# Designing a minibinder against a Moraxella lacunata periplasmic protein

Our target is a periplasmic protein from Moraxella lacunata: MKALIIIAFFMLLPNTSFAYENPDQKATCYLFKNNKLQKKSACLMQTGGGAGGMYAILTFNNKKYHFETETMTGNYEITYYPNNNLNKPTSVAPYYRDQKTLKILTQKESESRENLLACRKTKDSTLDFCYRSY

Our starting binder is: MKKYKLKSKNGKNILYLYEEDGKVFVELEQMPGVPGFPVTPEELKQLAKNLNLSENSIKEFKKSNKSKSPLDLFIDLILKQ

Co-folded model of the target and the binder:
Amino acid sequence: MKALIIIAFFMLLPNTSFAYENPDQKATCYLFKNNKLQKKSACLMQTGGGAGGMYAILTFNNKKYHFETETMTGNYEITYYPNNNLNKPTSVAPYYRDQKTLKILTQKESESRENLLACRKTKDSTLDFCYRSY
Amino acid sequence: MKKYKLKSKNGKNILYLYEEDGKVFVELEQMPGVPGFPVTPEELKQLAKNLNLSENSIKEFKKSNKSKSPLDLFIDLILKQ
Repeated sequence: MKALIIIAFFMLLPNTSFAYENPDQKATCYLFKNNKLQKKSACLMQTGGGAGGMYAILTFNNKKYHFETETMTGNYEITYYPNNNLNKPTSVAPYYRDQKTLKILTQKESESRENLLACRKTKDSTLDFCYRSY
Repeated sequence: MKKYKLKSKNGKNILYLYEEDGKVFVELEQMPGVPGFPVTPEELKQLAKNLNLSENSIKEFKKSNKSKSPLDLFIDLILKQ
């Protein structure tokens, strides 16, 4: 009789991923749809991180925009959690916009410019969100 | 403060290392506005292993580092192994 040792290592330690929390920061948040600015205002930015990952949560117009990435795995894909629901991870693609003109920049253009917006967009374009912190 | 840029072999995993108060901090390029978090030497070794850091990036970083710091010792270990 073979005893299958089912090593179900339970991922029951999500809190160990964020050992470092920063003081709240001021930021400016931007929402786009069809490449047009829909909303812009001051927002609250909460950040933290550690060996398990980094996060940025922007509270903008009473809604939380929650982004995470892993730090220790070598995978820097950014995860977004719609409605701050940790059970519904969604990938976003990072990109940049010029702060003054709001034009989308290529990677190369972003390397030569100051005052950029950090932007994240879902594949289906249901989210197109940018921010700038101080 | 001087930040040392490290890239993986495929160029997609980019991080910045710096020292402050005797500690090494890691900051990620794709998380702008998120301040760096401190790492232990063991965590830094694990990070380097998981990132498959390119030897050229590590050599350039070491060449620019003039002090014997925990970060300098870490880079020496990576370049040897």

Every structure and change in binding I describe is predicted, not measured.

## The binder's central loop and its neighbors

We begin with the starting binder as our template and try M31R/V34T. In models of the complex, this design binds less favorably. The binder's M31 rests against target M54, Y55 and T69, and its V34 against T47 and M54. Adding charge and polarity to this greasy patch may be the trouble, but the variant has no reliable pose to inspect.

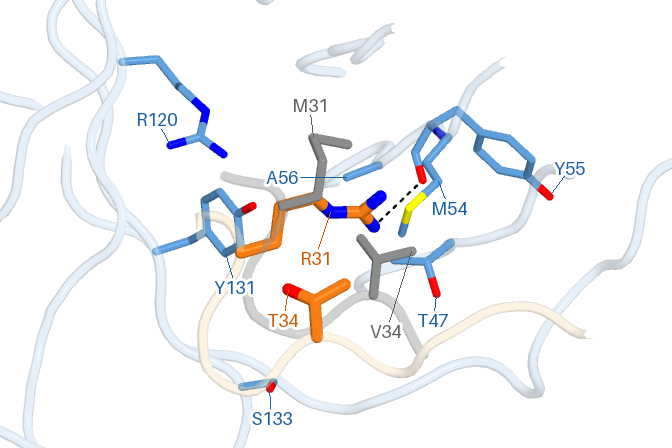
M31R/V34T near target T47, M54 and Y55, with old side chains gray, new ones orange and target residues blue. The close-ups each come from a single predicted structure, whose polar contacts are dashed; some don't hold up in repeat predictions, and the text doesn't count them.

Next, P35Y/E43K raises a flag: a possible loss of predicted affinity. In the template, P35 lies on target N22 and T47, and E43 touches target A51. We remove a proline that may shape the loop and reverse a charge. With the placement now uncertain, either could be responsible.

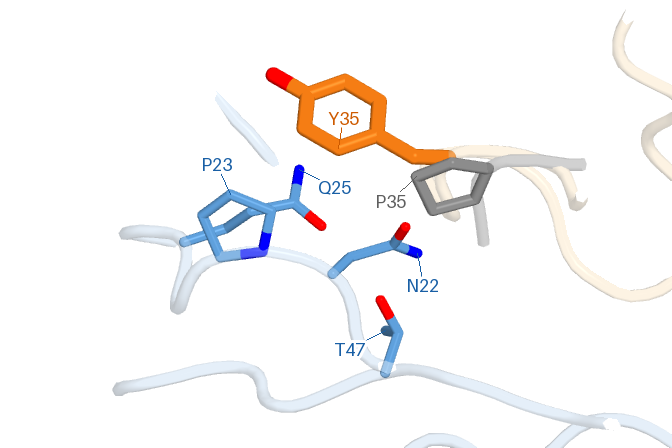
P35Y beside target N22, Q25 and T47.

Should the binder carry L15F/V34T, its affinity is expected to fall. L15 has no lasting contact with the target, while threonine again puts a hydroxyl where V34 meets target T47 and M54. That shared change is a suspect, though the model cannot settle on a pose.

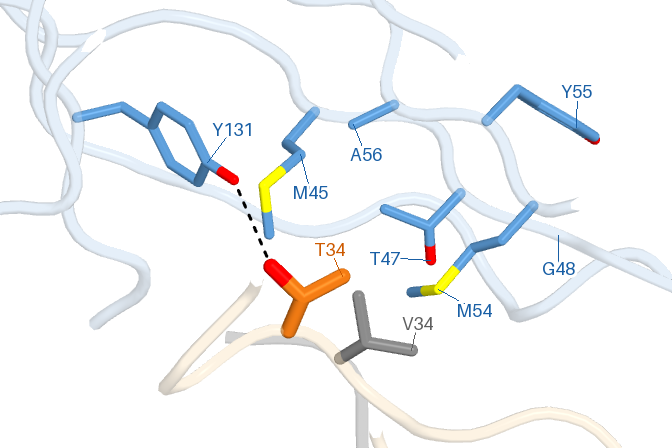
V34T among target T47, M54 and A56.

Here's my read on V34W/Q46L: probably a loss in predicted affinity. Tryptophan may be too bulky for valine's place, and leucine alters the binder helix where Q46 leans on target M72. The resulting complex is too uncertain to tell us which matters.

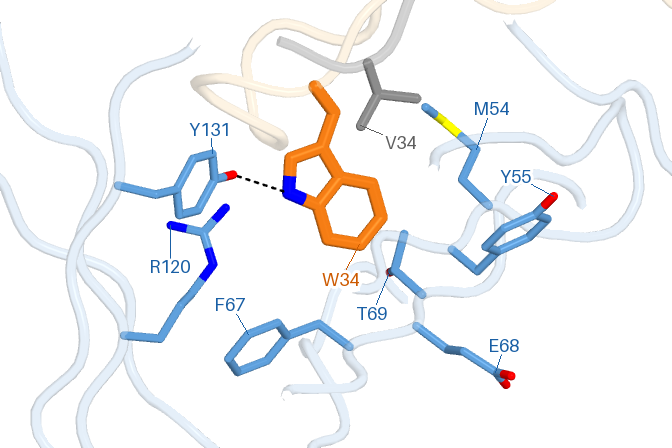
V34W with target M54, Y55 and F67.

Bearing Q30Y alone, the binder is predicted to bind less strongly. Q30 hydrogen-bonds to target T69, and its backbone to target R120. I infer that a rigid ring is a poor substitute for the flexible amide, although no dependable pose confirms this.

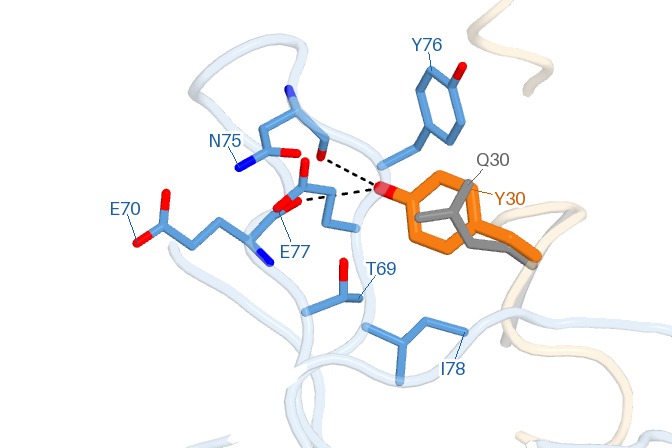
Q30Y near target T69, Y76 and I78.

In the modelled complex, P35V/L51E binds less favorably than the template. We again lose the proline against target N22 and T47, and we put a charge where L51 covers target G74. Both are plausible costs, but the new contacts cannot be trusted.

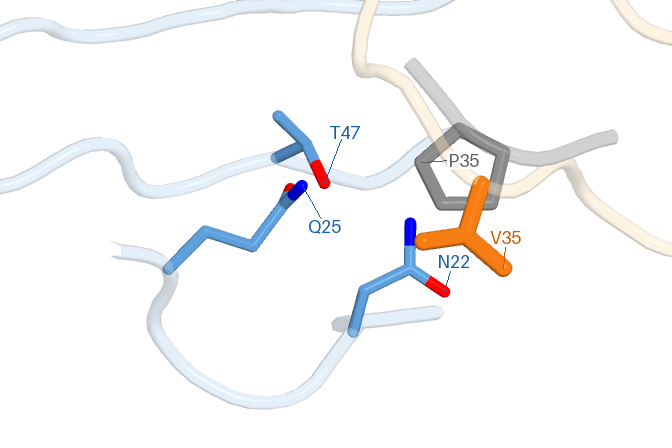
P35V beside target N22, Q25 and T47.

For L28Y/N50S, the prediction flags a possible affinity loss. L28 nestles against target M54 and T71, where tyrosine may crowd. N50 touches target M72 and hydrogen-bonds to its backbone, which serine may be too short to reach. The binder's position is unresolved, so these remain guesses.

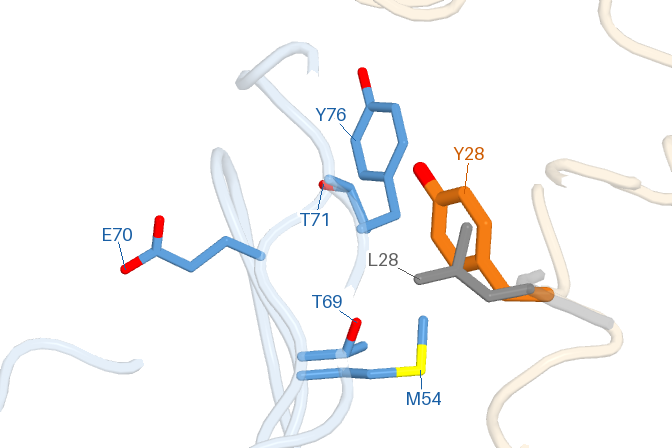
L28Y near target M54, T69 and T71.

Give the binder F37Q, and its affinity is expected to hold about steady. The F37 ring spreads across target Y20, G49, G50, M54 and T71. Glutamine keeps only T71, but adds a hydrogen bond to it, perhaps offsetting the lost packing. We keep the template.

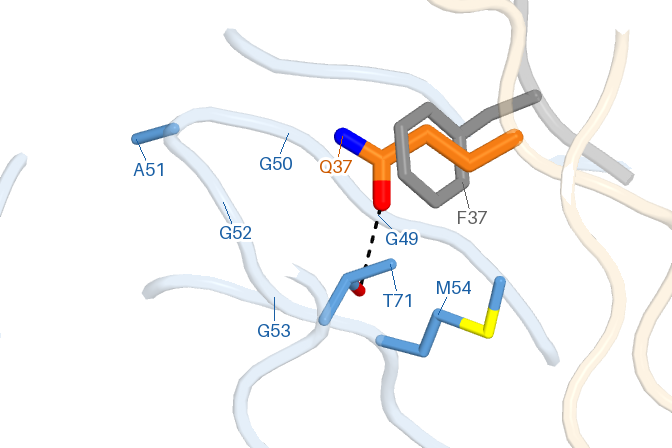
F37Q with target G49, G50, M54 and T71.

## The binder's strands and the target's M72 loop

My read on V26I/E27A is probably no real difference in predicted binding. Both positions only graze target M54, before and after. Elsewhere, binder L15 picks up target Y76, while Q46 and N50 lose their packing against target M72. Neither change is kept.

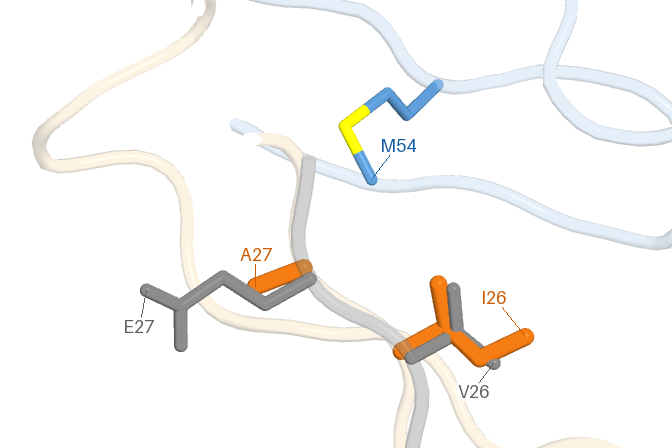
V26I/E27A beside target M54.

With I14V/V34I, the binder is predicted to hold the target less strongly, and no clear pose emerges. I14 makes no regular target contact, and isoleucine adds just one carbon where V34 meets target T47 and M54. Smaller polarity changes and larger bulk alike may disturb that fit, but position 34 has never changed alone.

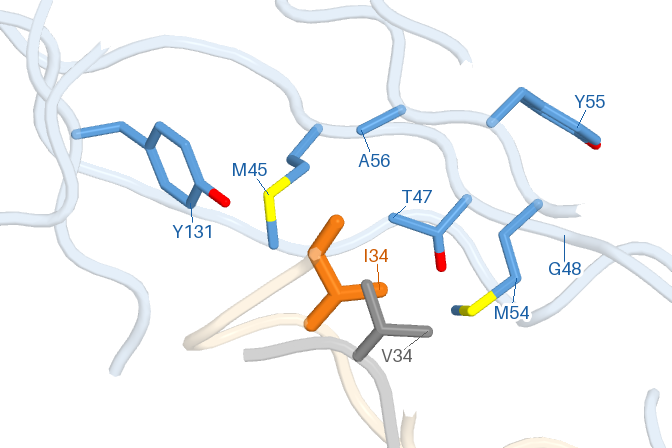
V34I among target T47, M54 and A56.

In models of the complex, N13K/L51F binds far more favorably. Like the asparagine, K13 hydrogen-bonds to the backbone of target G74 and lies against Y76. F51 keeps leucine's contact with target G74 and also reaches Y76. Elsewhere, binder K7 gains a salt bridge to target E111, and the I14 backbone bonds to target Y76, though F37 and P38 lose some packing.

Longer and broader side chains may grip this target loop better, but we cannot divide the credit. This becomes our template.

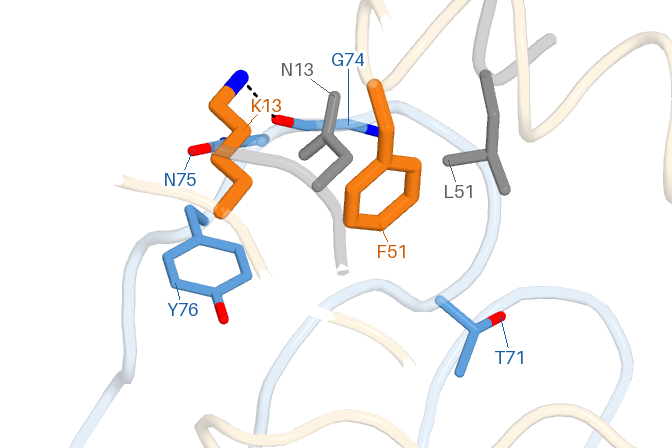
N13K/L51F with target G74, N75 and Y76.

Flag on L47A: a possible gain in predicted affinity. Leucine presses against target M72, whereas alanine hardly reaches it. Meanwhile, binder K13 trades its hydrogen bond to target G74 for bonds to the backbones of E70 and T73, and K12 meets target Y76. Trimming the side chain may let this loop settle differently. We carry L47A forward.

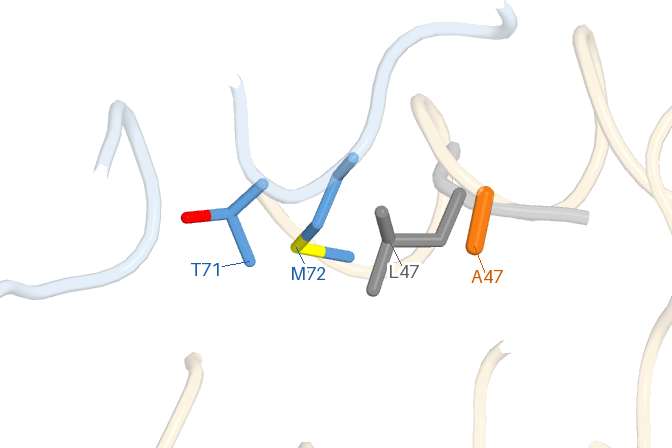
L47A beside target T71 and M72.

Should we add L15E, affinity is expected to stay about level. Leucine only brushes target T71; glutamate lies against it and hydrogen-bonds to the M72 backbone. The cost of stripping water from a charged group may cancel that benefit. The template stays.

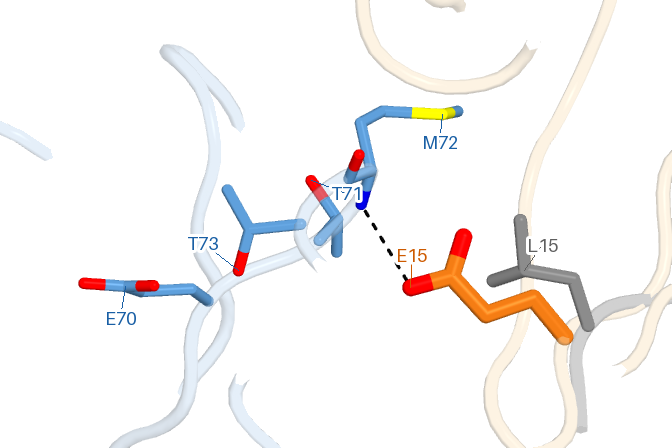
L15E near target T71, M72 and T73.

## The aromatic contact and the binder's helices

Here's how I read F37Y/L44E: probably a gain in predicted affinity. Y37 keeps the ring's contacts with target Y20, G49, G50, M54 and T71, and adds a hydrogen bond to T71. So it combines phenylalanine's packing with the bond we saw from glutamine. Position 44 goes from skimming target M72 to no consistent contact, while binder E43 gains a bond to the target's G52 backbone.

Tyrosine is the tempting explanation, but the changes come together, and both enter the template.

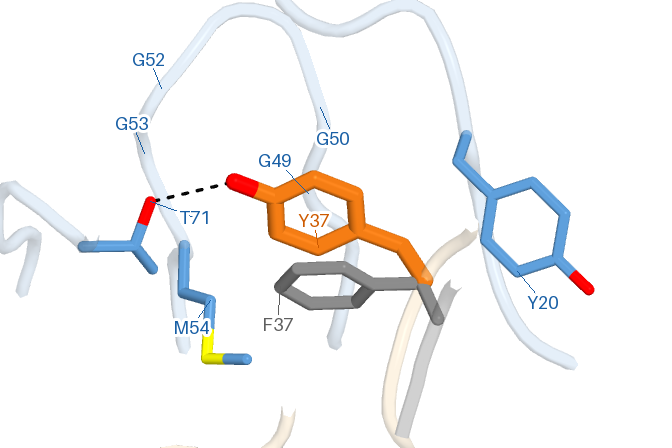
F37Y with target Y20, G49, G50, M54 and T71.

Carrying K13V/I14T, the binder is predicted to bind far less strongly. K13 now hydrogen-bonds to the backbones of target E70, T73 and N75, and lies along G74, N75 and Y76. Valine retains only the Y76 contact, and position 14 stays clear of the target either way. Losing lysine's reach and amino group is the likely cost, so we keep the template.

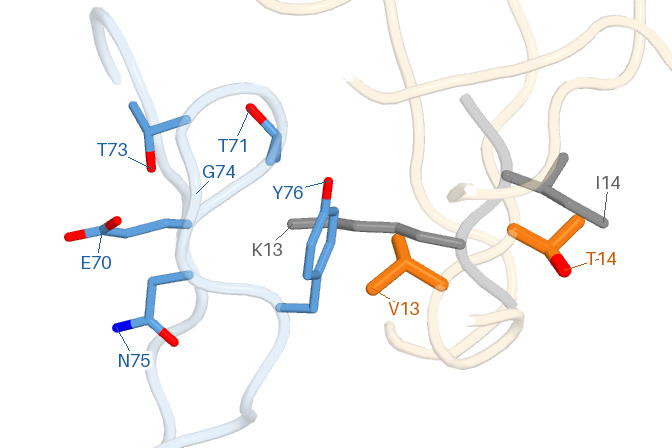
K13V/I14T with target E70, T73, N75 and Y76.

In the computed complex, F51K/S57A binds far less favorably. The template's F51 sits on target M72 and T73, and lysine makes no sustained contact. Position 57 stays off the target before and after. As with L51E, a charge may be a poor replacement for hydrophobic packing, though neither is tested alone. We drop both changes.

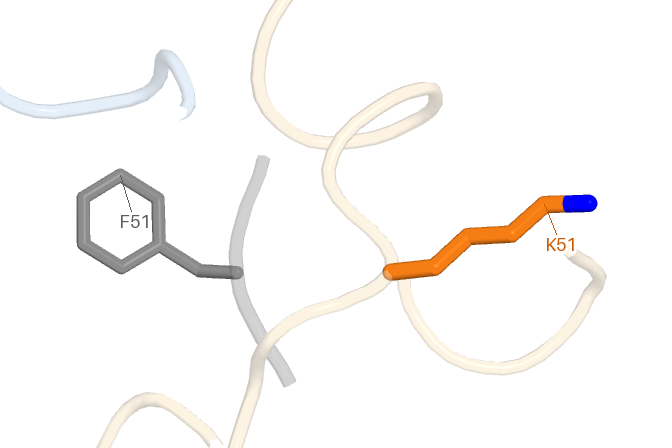
F51K, with the old binder laid onto the new pose and no target residue close enough to draw.

N65K draws a flag for a possible large loss in predicted affinity. Neither side chain engages the target, and the only new contact is binder E43 against target A51. The contacts do not explain this result, and the change is not kept.

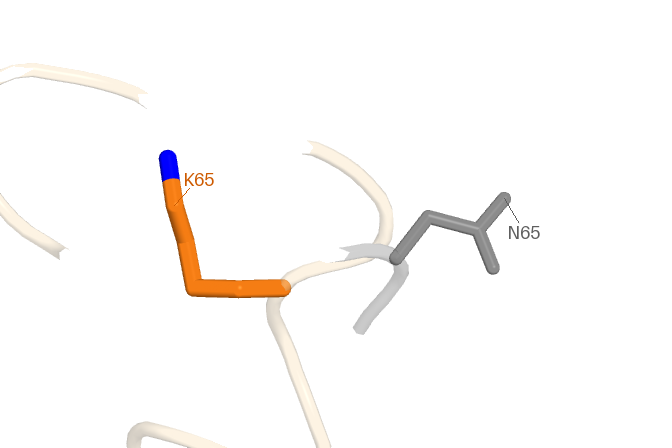
N65K, with the old binder laid onto the new pose and no target residue within drawing range.

## The whole interface

Our best design carries N13K/F37Y/L44E/L47A/L51F. It has a confidently modelled interface and is predicted to bind far better than the starting binder.

Its sequence is: MKKYKLKSKNGKKILYLYEEDGKVFVELEQMPGVPGYPVTPEEEKQAAKNFNLSENSIKEFKKSNKSKSPLDLFIDLILKQ

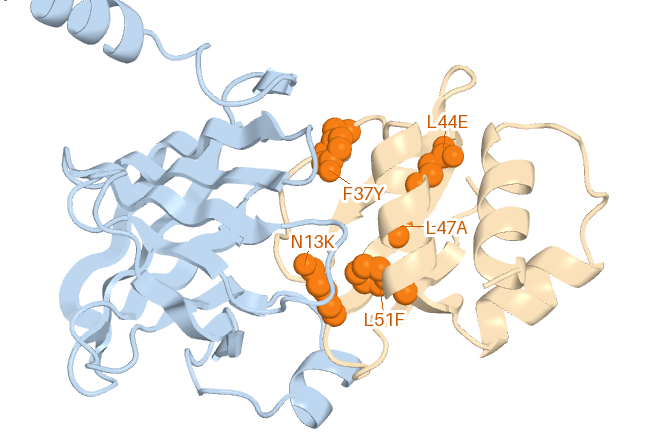
The final complex, with the target pale blue, the binder pale orange and side chains that differ from the start as orange spheres.

So what does this target want? Along its loop from E70 to Y76, the predictions favor a long hydrogen-bond donor at binder position 13, where lysine reaches the target's backbone. They favor an aromatic ring at 51, against target M72 and T73, and a small side chain at 47, the one gain traced to a single change.

Across target Y20, G49, G50, M54 and T71, they favor a ring that can also hydrogen-bond, as the binder's Y37 does. Around target T47 and M54, they favor keeping the binder's hydrophobic L28, M31 and V34, along with Q30 and P35, though most of that evidence comes from paired changes.

The predictions argue against a short hydrophobe at binder position 13, a charge at 51, tyrosine at 30 and, for reasons unknown, lysine at 65. An extra hydrogen bond, as from E15, need not improve predicted binding.